The target is a plasmid stabilization system protein from Planctomycetota, possibly a single domain of it.

Target sequence: MLVELRPEASDDLVSAAEYFNDKSLGWGDHFLESIESDLLDLEREAGIHALHHGMPCKFASVFPFAIYYRIETSVAMVYAILSCRMDPGVHMTILKDRG

Starting nanobody, numbered sequentially along the chain: EVQLQASGGGLVQAGGSLRLSCAASGRTSSIFAMAWFRQAPGKEREFVTAIRWRGGSTSYTDSVKGRFTISRDNAKNTVYLEMNSLKPEDTAVYYCATRDYRSFGFDFDESKYDYWGQGTQVTVSS

Structure prediction before any mutation:
């Protein structure tokens, strides 16, 4: 199944990478490489994940991030990629806004 | 926003070689993949090759497999296209382009590339 990202989810990735780069040189690339691997796995796994806040959610394998997606026709559309360290309810508010 | 500067084009005899460069600047964390497209006079622009910015996975159109090699210099935010065994049919303006994470699976679809370089002319004489 093809994986696509909403513009907001693409921005989530880049913003997180910029944050990690600000913390330590090269960590933004490390983060993006890891999430790319998780997204590649989602091409095979889409549809198997439990719901969180009413949306299927894959948890990233290395970084504490949640990948929220919905199957739309034959595409796994990623709506958000959010840090698991956000306050309770922030994910729900963001997802309500996006989708 | 990403700015791309393509260079390295020129005139070369059939069977010769050229190396193209595409240097990226700006918000380079947003780059998922970089590709080369080409447009010959009177023809539509076509996909040539792409490389994933991280991890280095590559793809090529069939007509250039075994002759062209795409690579990335990790330190310079620069992608290279080594073109060998050049043919007159390779004559075109070559454009480099980048795409972000929105279109994770499609290297060949030019509509998915957001930022484009100016292009560099490659002319292969017989």
């Amino acid at each position: 199944m093809l994986v696509e990202l909403r513009p907001e989810a693409s921005d989530d990735l880049v913003s997180a990478a910029e944050y990690f780069n600000d913390k330590s040189l090269g960590w933004g690339d490390h983060f993006l490489e890891s999430i790319e691997s998780d997204l590649l796995d989602l091409e095979r796994e889409a549809g198997i994940h439990a719901l969180h806040h009413g949306m299927p959610c894959k948890f990233a394998s290395v970084f504490p991030f949640a990948i929220y997606y919905r199957i739309e026709t034959s595409v796994a559309m990623v709506y958000a990629i959010l840090s698991c360290r956000m306050d309770p309810g922030v994910h729900m508010t963001i997802l309500k806004d996006r989708g | 926003e990403v700015q791309l500067q393509a260079s390295g084009g020129g005139l070369v005899q059939a069977g010769g070689s050229l190396r193209l460069s595409c240097a990226a600047s700006g918000r380079t964390s947003s780059i998922f993949a970089m590709a080369w497209f080409r447009q010959a006079p009177g023809k539509e622009r076509e996909f040539v090759t792409a490389i994933r910015w991280r991890g280095g996975s590559t793809s090529y159109t069939d007509s250039v497999k075994g002759r062209f090699t795409i690579s990335r210099d990790n330190a310079k935010n620069t992608v290279y296209l080594e073109m060998n065994s050049l043919k007159p049919e390779d004559t075109a303006v070559y454009y480099c382009a980048t795409r972000d994470y929105r279109s994770f699976g499609f290297d060949f679809d030019e509509s998915k590339y957001d930022y484009w370089g100016q292009g560099t002319q490659v002319t292969v004489s017989s």

All structures and outcomes here are computed predictions, with no laboratory measurement behind them.

The first round combines R27K and Y101F. In the starting binder, Arg27 of CDR1 rests against target Val14 and forms a salt bridge with Glu18, while Tyr101 of CDR3 lies against target Leu13, Leu32 and Glu36 and hydrogen-bonds to Glu36. Predicted affinity is far lower, and the starting design remains the current lead. The model cannot place the variant reliably, and either substitution could be responsible.

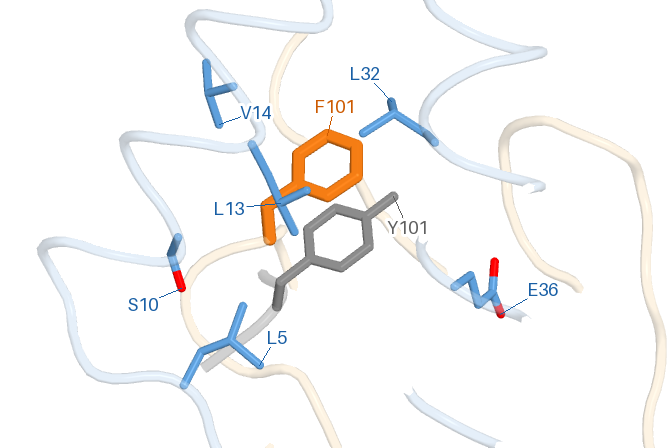
Y101F near target Leu13, Leu32 and Glu36, with the old side chain gray, the new one orange and target residues blue. The close-ups each come from a single predicted structure, whose polar contacts are dashed; only those that persist from model to model count as bonds in the text.

Round 2 makes S29L in CDR1, where the serine only grazes target Val14, Glu18, Asn21 and Leu32. The variant is more likely to bind, by the model, and becomes the current lead. The leucine settles against target Ala17, Glu18, Asn21 and Leu32. Its larger, nonpolar side chain probably buries a patch of helical surface that serine is too short to cover.

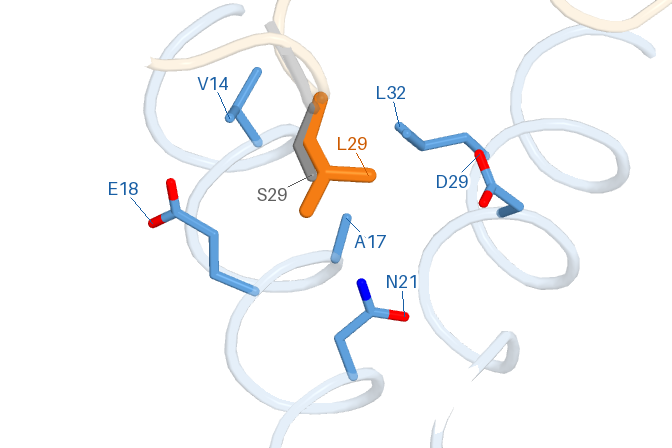
S29L with target Ala17, Glu18, Asn21 and Leu32.

Round 3 pairs Y101G with F106S, replacing the tyrosine that meets target Leu13, Leu32 and Glu36 and a CDR3 phenylalanine that touches target Leu2. By the score, the result is far inferior. Gly101 merely brushes target Leu5, and Ser106 makes no lasting contact. Binder Arg102 leaves target Pro7, although binder Phe104 gains a backbone hydrogen bond to target Val3. Removing two aromatic rings plausibly costs much buried surface, but their shares cannot be separated.

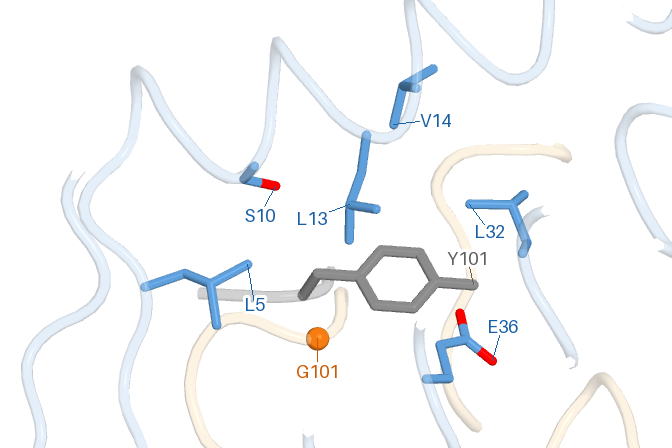
Y101G with target Leu5, Leu13, Leu32 and Glu36.

In round 4, L29F replaces the leucine lying against target Ala17, Glu18, Asn21 and Leu32, and R52P replaces a CDR2 arginine in faint contact with target Leu40. Predicted affinity is lower. Phe29 covers a similar patch, exchanging target Glu18 for Gly28, and Pro52 has no consistent partner. The ring may fit less well, or proline may distort CDR2; the contacts do not settle which.

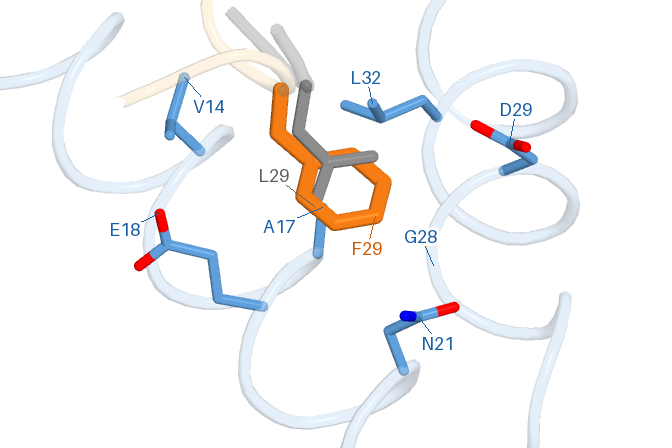
L29F with target Ala17, Glu18, Asn21, Gly28 and Leu32.

Round 5 introduces Y101K and R102D. Binder Tyr101 sits on target Leu13, Leu32 and Glu36, and its neighbour Arg102 touches target Pro7 and pairs backbone to backbone with Leu5. The model finds the variant much less likely to bind and gives it no dependable position. Losing the ring could explain this, as could bringing a negative charge to an acidic surface.

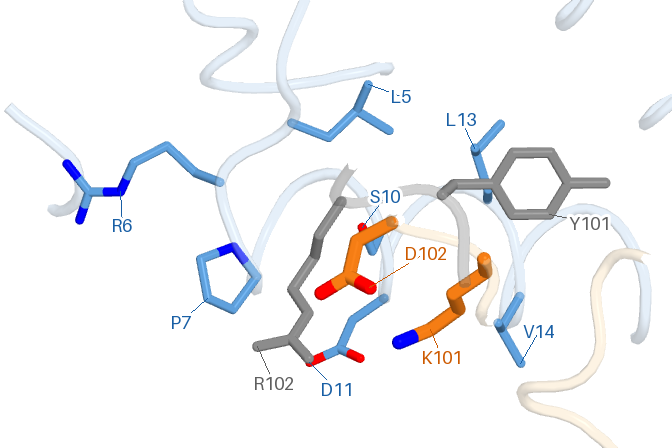
Y101K and R102D with target Leu5, Pro7, Ser10 and Leu13.

Round 6 combines S30I, at a CDR1 serine touching target Val14, with Y101N, at the tyrosine that hydrogen-bonds to target Glu36. This design is inferior by the score. Ile30 keeps the Val14 contact, but Asn101 holds on to nothing, and binder Arg27 slips off Val14. The vacated tyrosine site is a plausible cause, although neither substitution is isolated here.

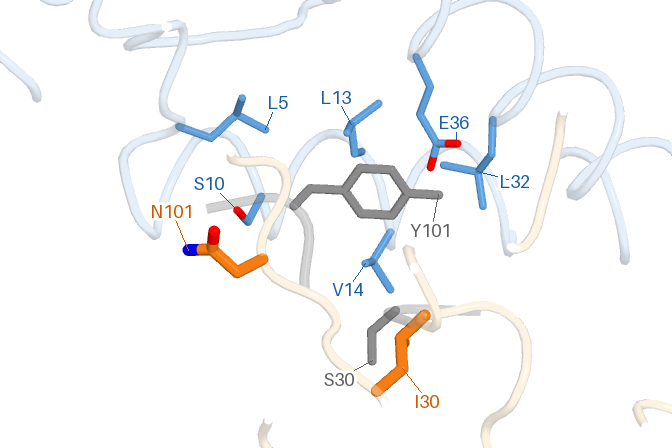
Y101N and S30I with target Leu13, Val14, Leu32 and Glu36.

Round 7 tests Y101F alone, removing only the hydroxyl from the side chain that contacts target Leu13, Leu32 and Glu36. Predicted affinity is lower than for the current lead. The ring still meets Leu13 and Leu32, but both the hydrogen bond and the packing with Glu36 disappear, while binder Arg54 draws closer to target Asp29. The hydroxyl therefore seems to matter in its own right, as a donor to the glutamate.

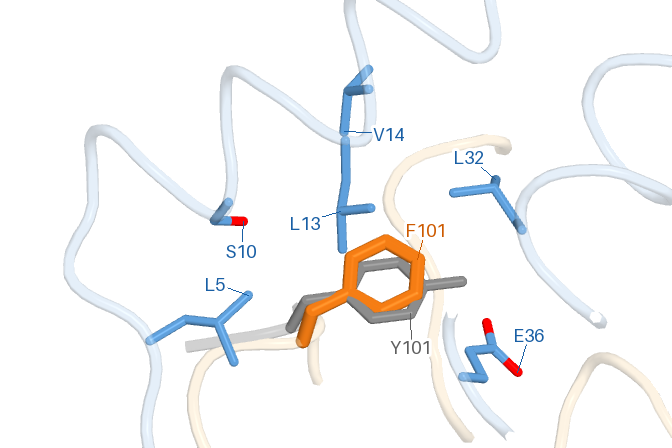
Y101F with target Leu13, Leu32 and Glu36.

Y101R, in round 8, puts a positive charge in place of the same tyrosine, between the two target leucines and Glu36. By the model, binding is far less likely. Arg101 forms a salt bridge with Glu36 and touches Leu13, but misses Leu32. Binder Arg102 gains target Ser10, while binder Ser30 and Phe106 lose target Val14 and Leu2, respectively. Pairing with the glutamate apparently cannot compensate for a ring that spans both leucines.

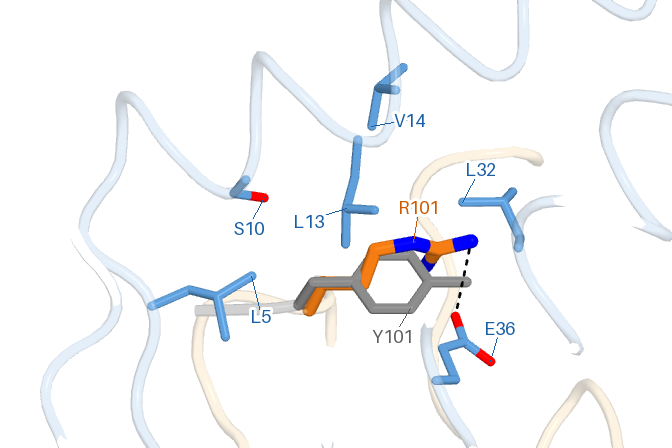
Y101R with target Leu13, Leu32 and Glu36.

Round 9 makes R27I. In the current lead, this arginine forms salt bridges with target Asp11 and Glu18, hydrogen-bonds to Ser15 and rests on Val14. The variant is inferior by the score. Ile27 finds no stable partner and binder Ser30 loses target Val14, though binder Phe104 gains a backbone hydrogen bond to target Val3. A short, uncharged side chain presumably cannot engage this acidic stretch of helix.

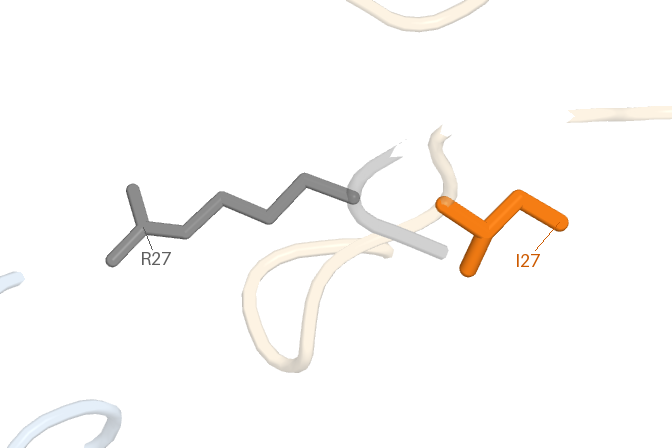
R27I, with the old binder laid onto the new pose and no target residue near enough to draw.

Round 10 joins G55S, at a CDR2 glycine with no regular target contact, to D100P, at a CDR3 aspartate that skims target Ser10. Predicted affinity is higher, and both substitutions pass into the current lead. Ser55 only just reaches target Glu36, and Pro100 has no persistent contact. Nearby, binder Arg102 gains target Ser10 and binder Phe104 gains target Val3, while binder Phe106 leaves target Leu2. The benefit may be indirect, perhaps from stiffening CDR3 or removing a negative charge, but neither substitution can be credited alone.

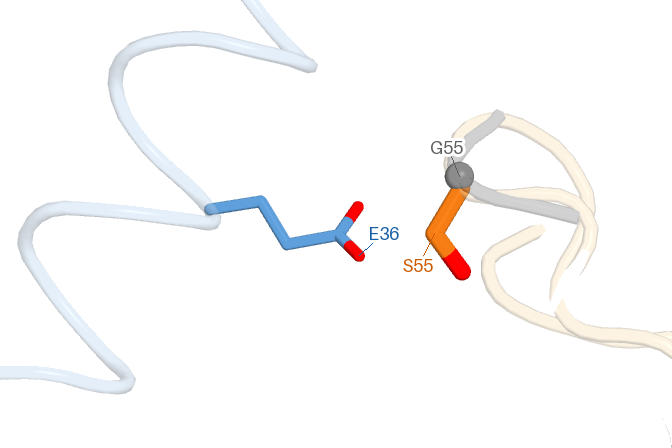
G55S with target Glu36.

Round 11 makes L29E and D107I. Binder Leu29 covers target Ala17, Glu18, Asn21 and Leu32, whereas Asp107 in CDR3 has no steady partner. The design is far less likely to bind, by the model, and no credible complex emerges. Glutamate would put a negative charge beside target Glu18 on a partly nonpolar patch, though an effect of D107I on its loop cannot be excluded.

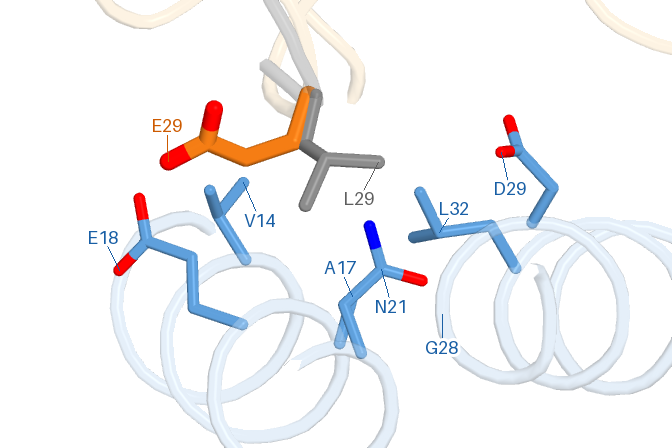
L29E, with the variant laid onto the earlier design's pose, near target Ala17, Glu18, Asn21 and Leu32.

Round 12 combines L29F, on that same patch, with Y101D. Binder Tyr101 now has a backbone hydrogen bond to target Ser10 alongside its contacts with Leu13, Leu32 and Glu36. Predicted affinity is much lower, and the binder's placement is too uncertain to yield contacts. Aspartate would lack the ring and could repel Glu36, but Phe29 may also contribute.

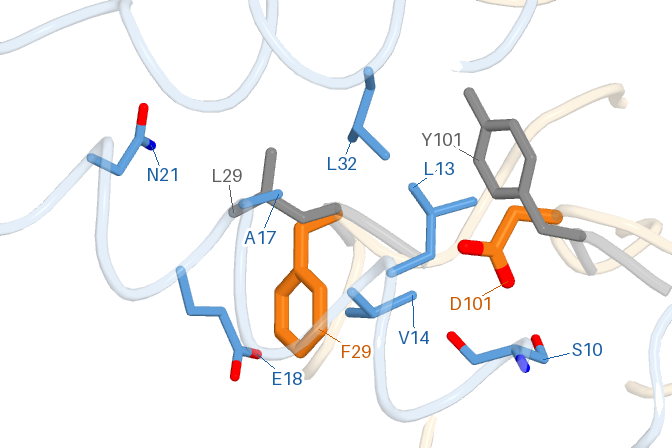
L29F and Y101D, with the variant laid onto the earlier design's pose, near target Leu13, Ala17, Asn21 and Leu32.

In round 13, R54M replaces a CDR2 arginine that forms a salt bridge with target Asp29 and lies along Leu32 and Glu33. The score marks the variant as far inferior. Met54 touches all three residues but cannot form the salt bridge. Binder Tyr101 also loses its hold on target Glu36, and binder Leu29 leaves target Asn21. The charge thus appears to help seat the neighbouring loops, which a neutral chain of similar shape fails to do.

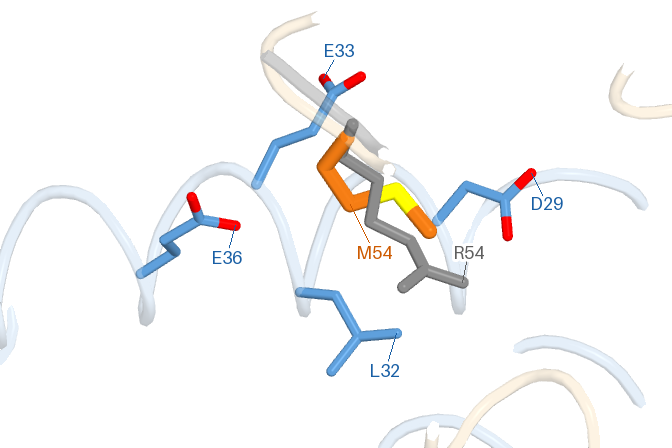
R54M with target Asp29, Leu32, Glu33 and Glu36.

Round 14 makes F104L in CDR3, where the phenylalanine nestles among target Val3, Leu5, Leu39 and Leu40. Predicted affinity is essentially unchanged, and the current lead keeps its phenylalanine. Leu104 reaches the same residues and adds a backbone hydrogen bond to Val3. This hydrophobic site seems to need adequate filling, with no particular requirement for an aromatic ring.

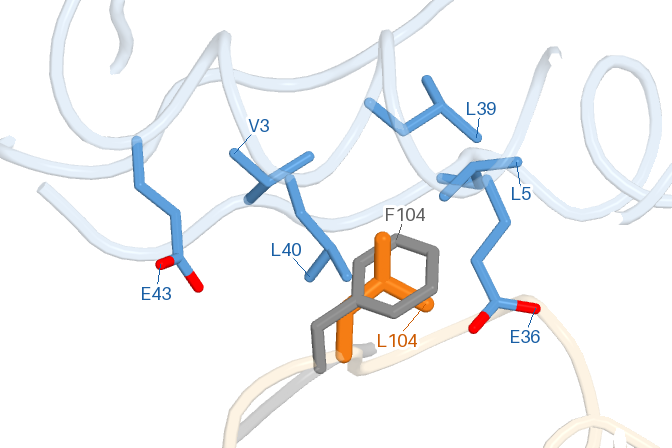
F104L with target Val3, Leu5, Leu39 and Leu40.

Round 15 pairs F32G, at a CDR1 phenylalanine resting on target Glu36, with F104M in that hydrophobic site. The model rates binding as less likely. Gly32 loses contact, and Met104 leaves the site, only grazing target Glu43. Binder Arg54 gains a salt bridge to target Glu36 and binder Tyr101 reaches target Leu39, but binder Arg27 loses its bonds to target Asp11 and Ser15 and its packing on Glu18. The interface appears to shift, and either substitution could drive this.

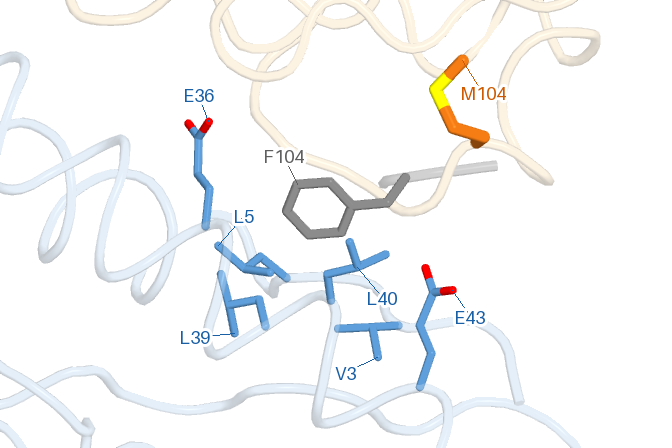
F104M with target Val3, Leu5, Leu39, Leu40 and Glu43.

R102S follows in round 16. The binder's arginine touches target Pro7 and Ser10 and hydrogen-bonds to the backbone of Leu5 through both its own backbone and its side chain. Predicted affinity is lower. Ser102 keeps only the backbone pairing, while binder Arg27 loses its bond to target Ser15 and binder Phe104 leaves target Val3. The long side chain probably fastens CDR3 more securely than the backbone can alone.

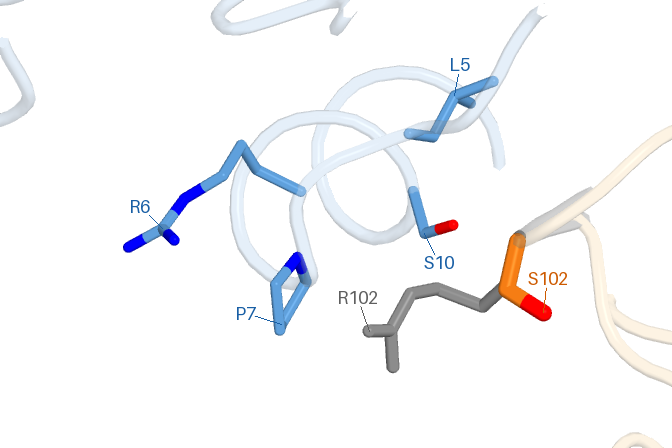
R102S with target Leu5, Pro7 and Ser10.

Round 17 applies Y101N by itself to the tyrosine that engages target Ser10, Leu13, Leu32 and Glu36. The variant is far inferior by the score. Asn101 hydrogen-bonds to Ser10 and touches Leu13, but reaches neither Leu32 nor Glu36, which pairs with binder Arg54 instead. In CDR1, Arg27, Leu29 and Ser30 each lose a contact. Asparagine is probably too small to span the site, and the adjacent loop seems to loosen as a result.

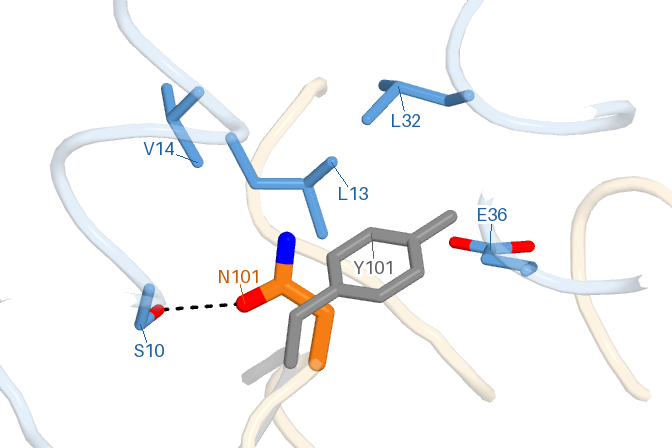
Y101N with target Ser10, Leu13, Leu32 and Glu36.

The best design is the lead from round 10, carrying S29L, G55S and D100P. Its predicted affinity is far higher than that of the starting nanobody, and its interface is modelled with confidence.

Final sequence: EVQLQASGGGLVQAGGSLRLSCAASGRTLSIFAMAWFRQAPGKEREFVTAIRWRSGSTSYTDSVKGRFTISRDNAKNTVYLEMNSLKPEDTAVYYCATRPYRSFGFDFDESKYDYWGQGTQVTVSS

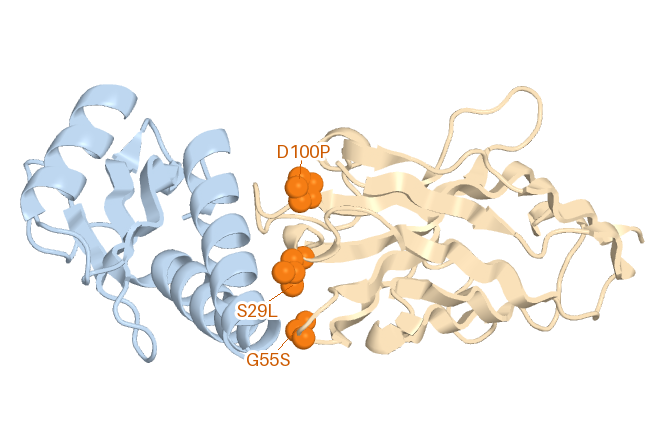
The final complex, with the target pale blue, the binder pale orange and side chains that differ from the start as orange spheres.

Against this target, the predictions favor nonpolar packing bordered by positive charge. Binder position 101 prefers tyrosine, with its ring across target Leu13 and Leu32 and its hydroxyl at Glu36. Leucine at binder position 29 covers the patch around target Ala17 and Asn21, and phenylalanine or leucine at 104 fills the site formed by target Val3, Leu5, Leu39 and Leu40. Arginine is favored at binder position 27 for target Asp11 and Glu18, at 54 for target Asp29, and at 102 for the target segment from Leu5 to Ser10. Binder Ser55 and Pro100 are supported only as a pair.

The predictions argue against replacing binder Tyr101, even with phenylalanine, and against exchanging those arginines for neutral residues. New acidic side chains at binder positions 29, 101 and 102 also look unpromising on this acidic surface, although each is tested only alongside another substitution.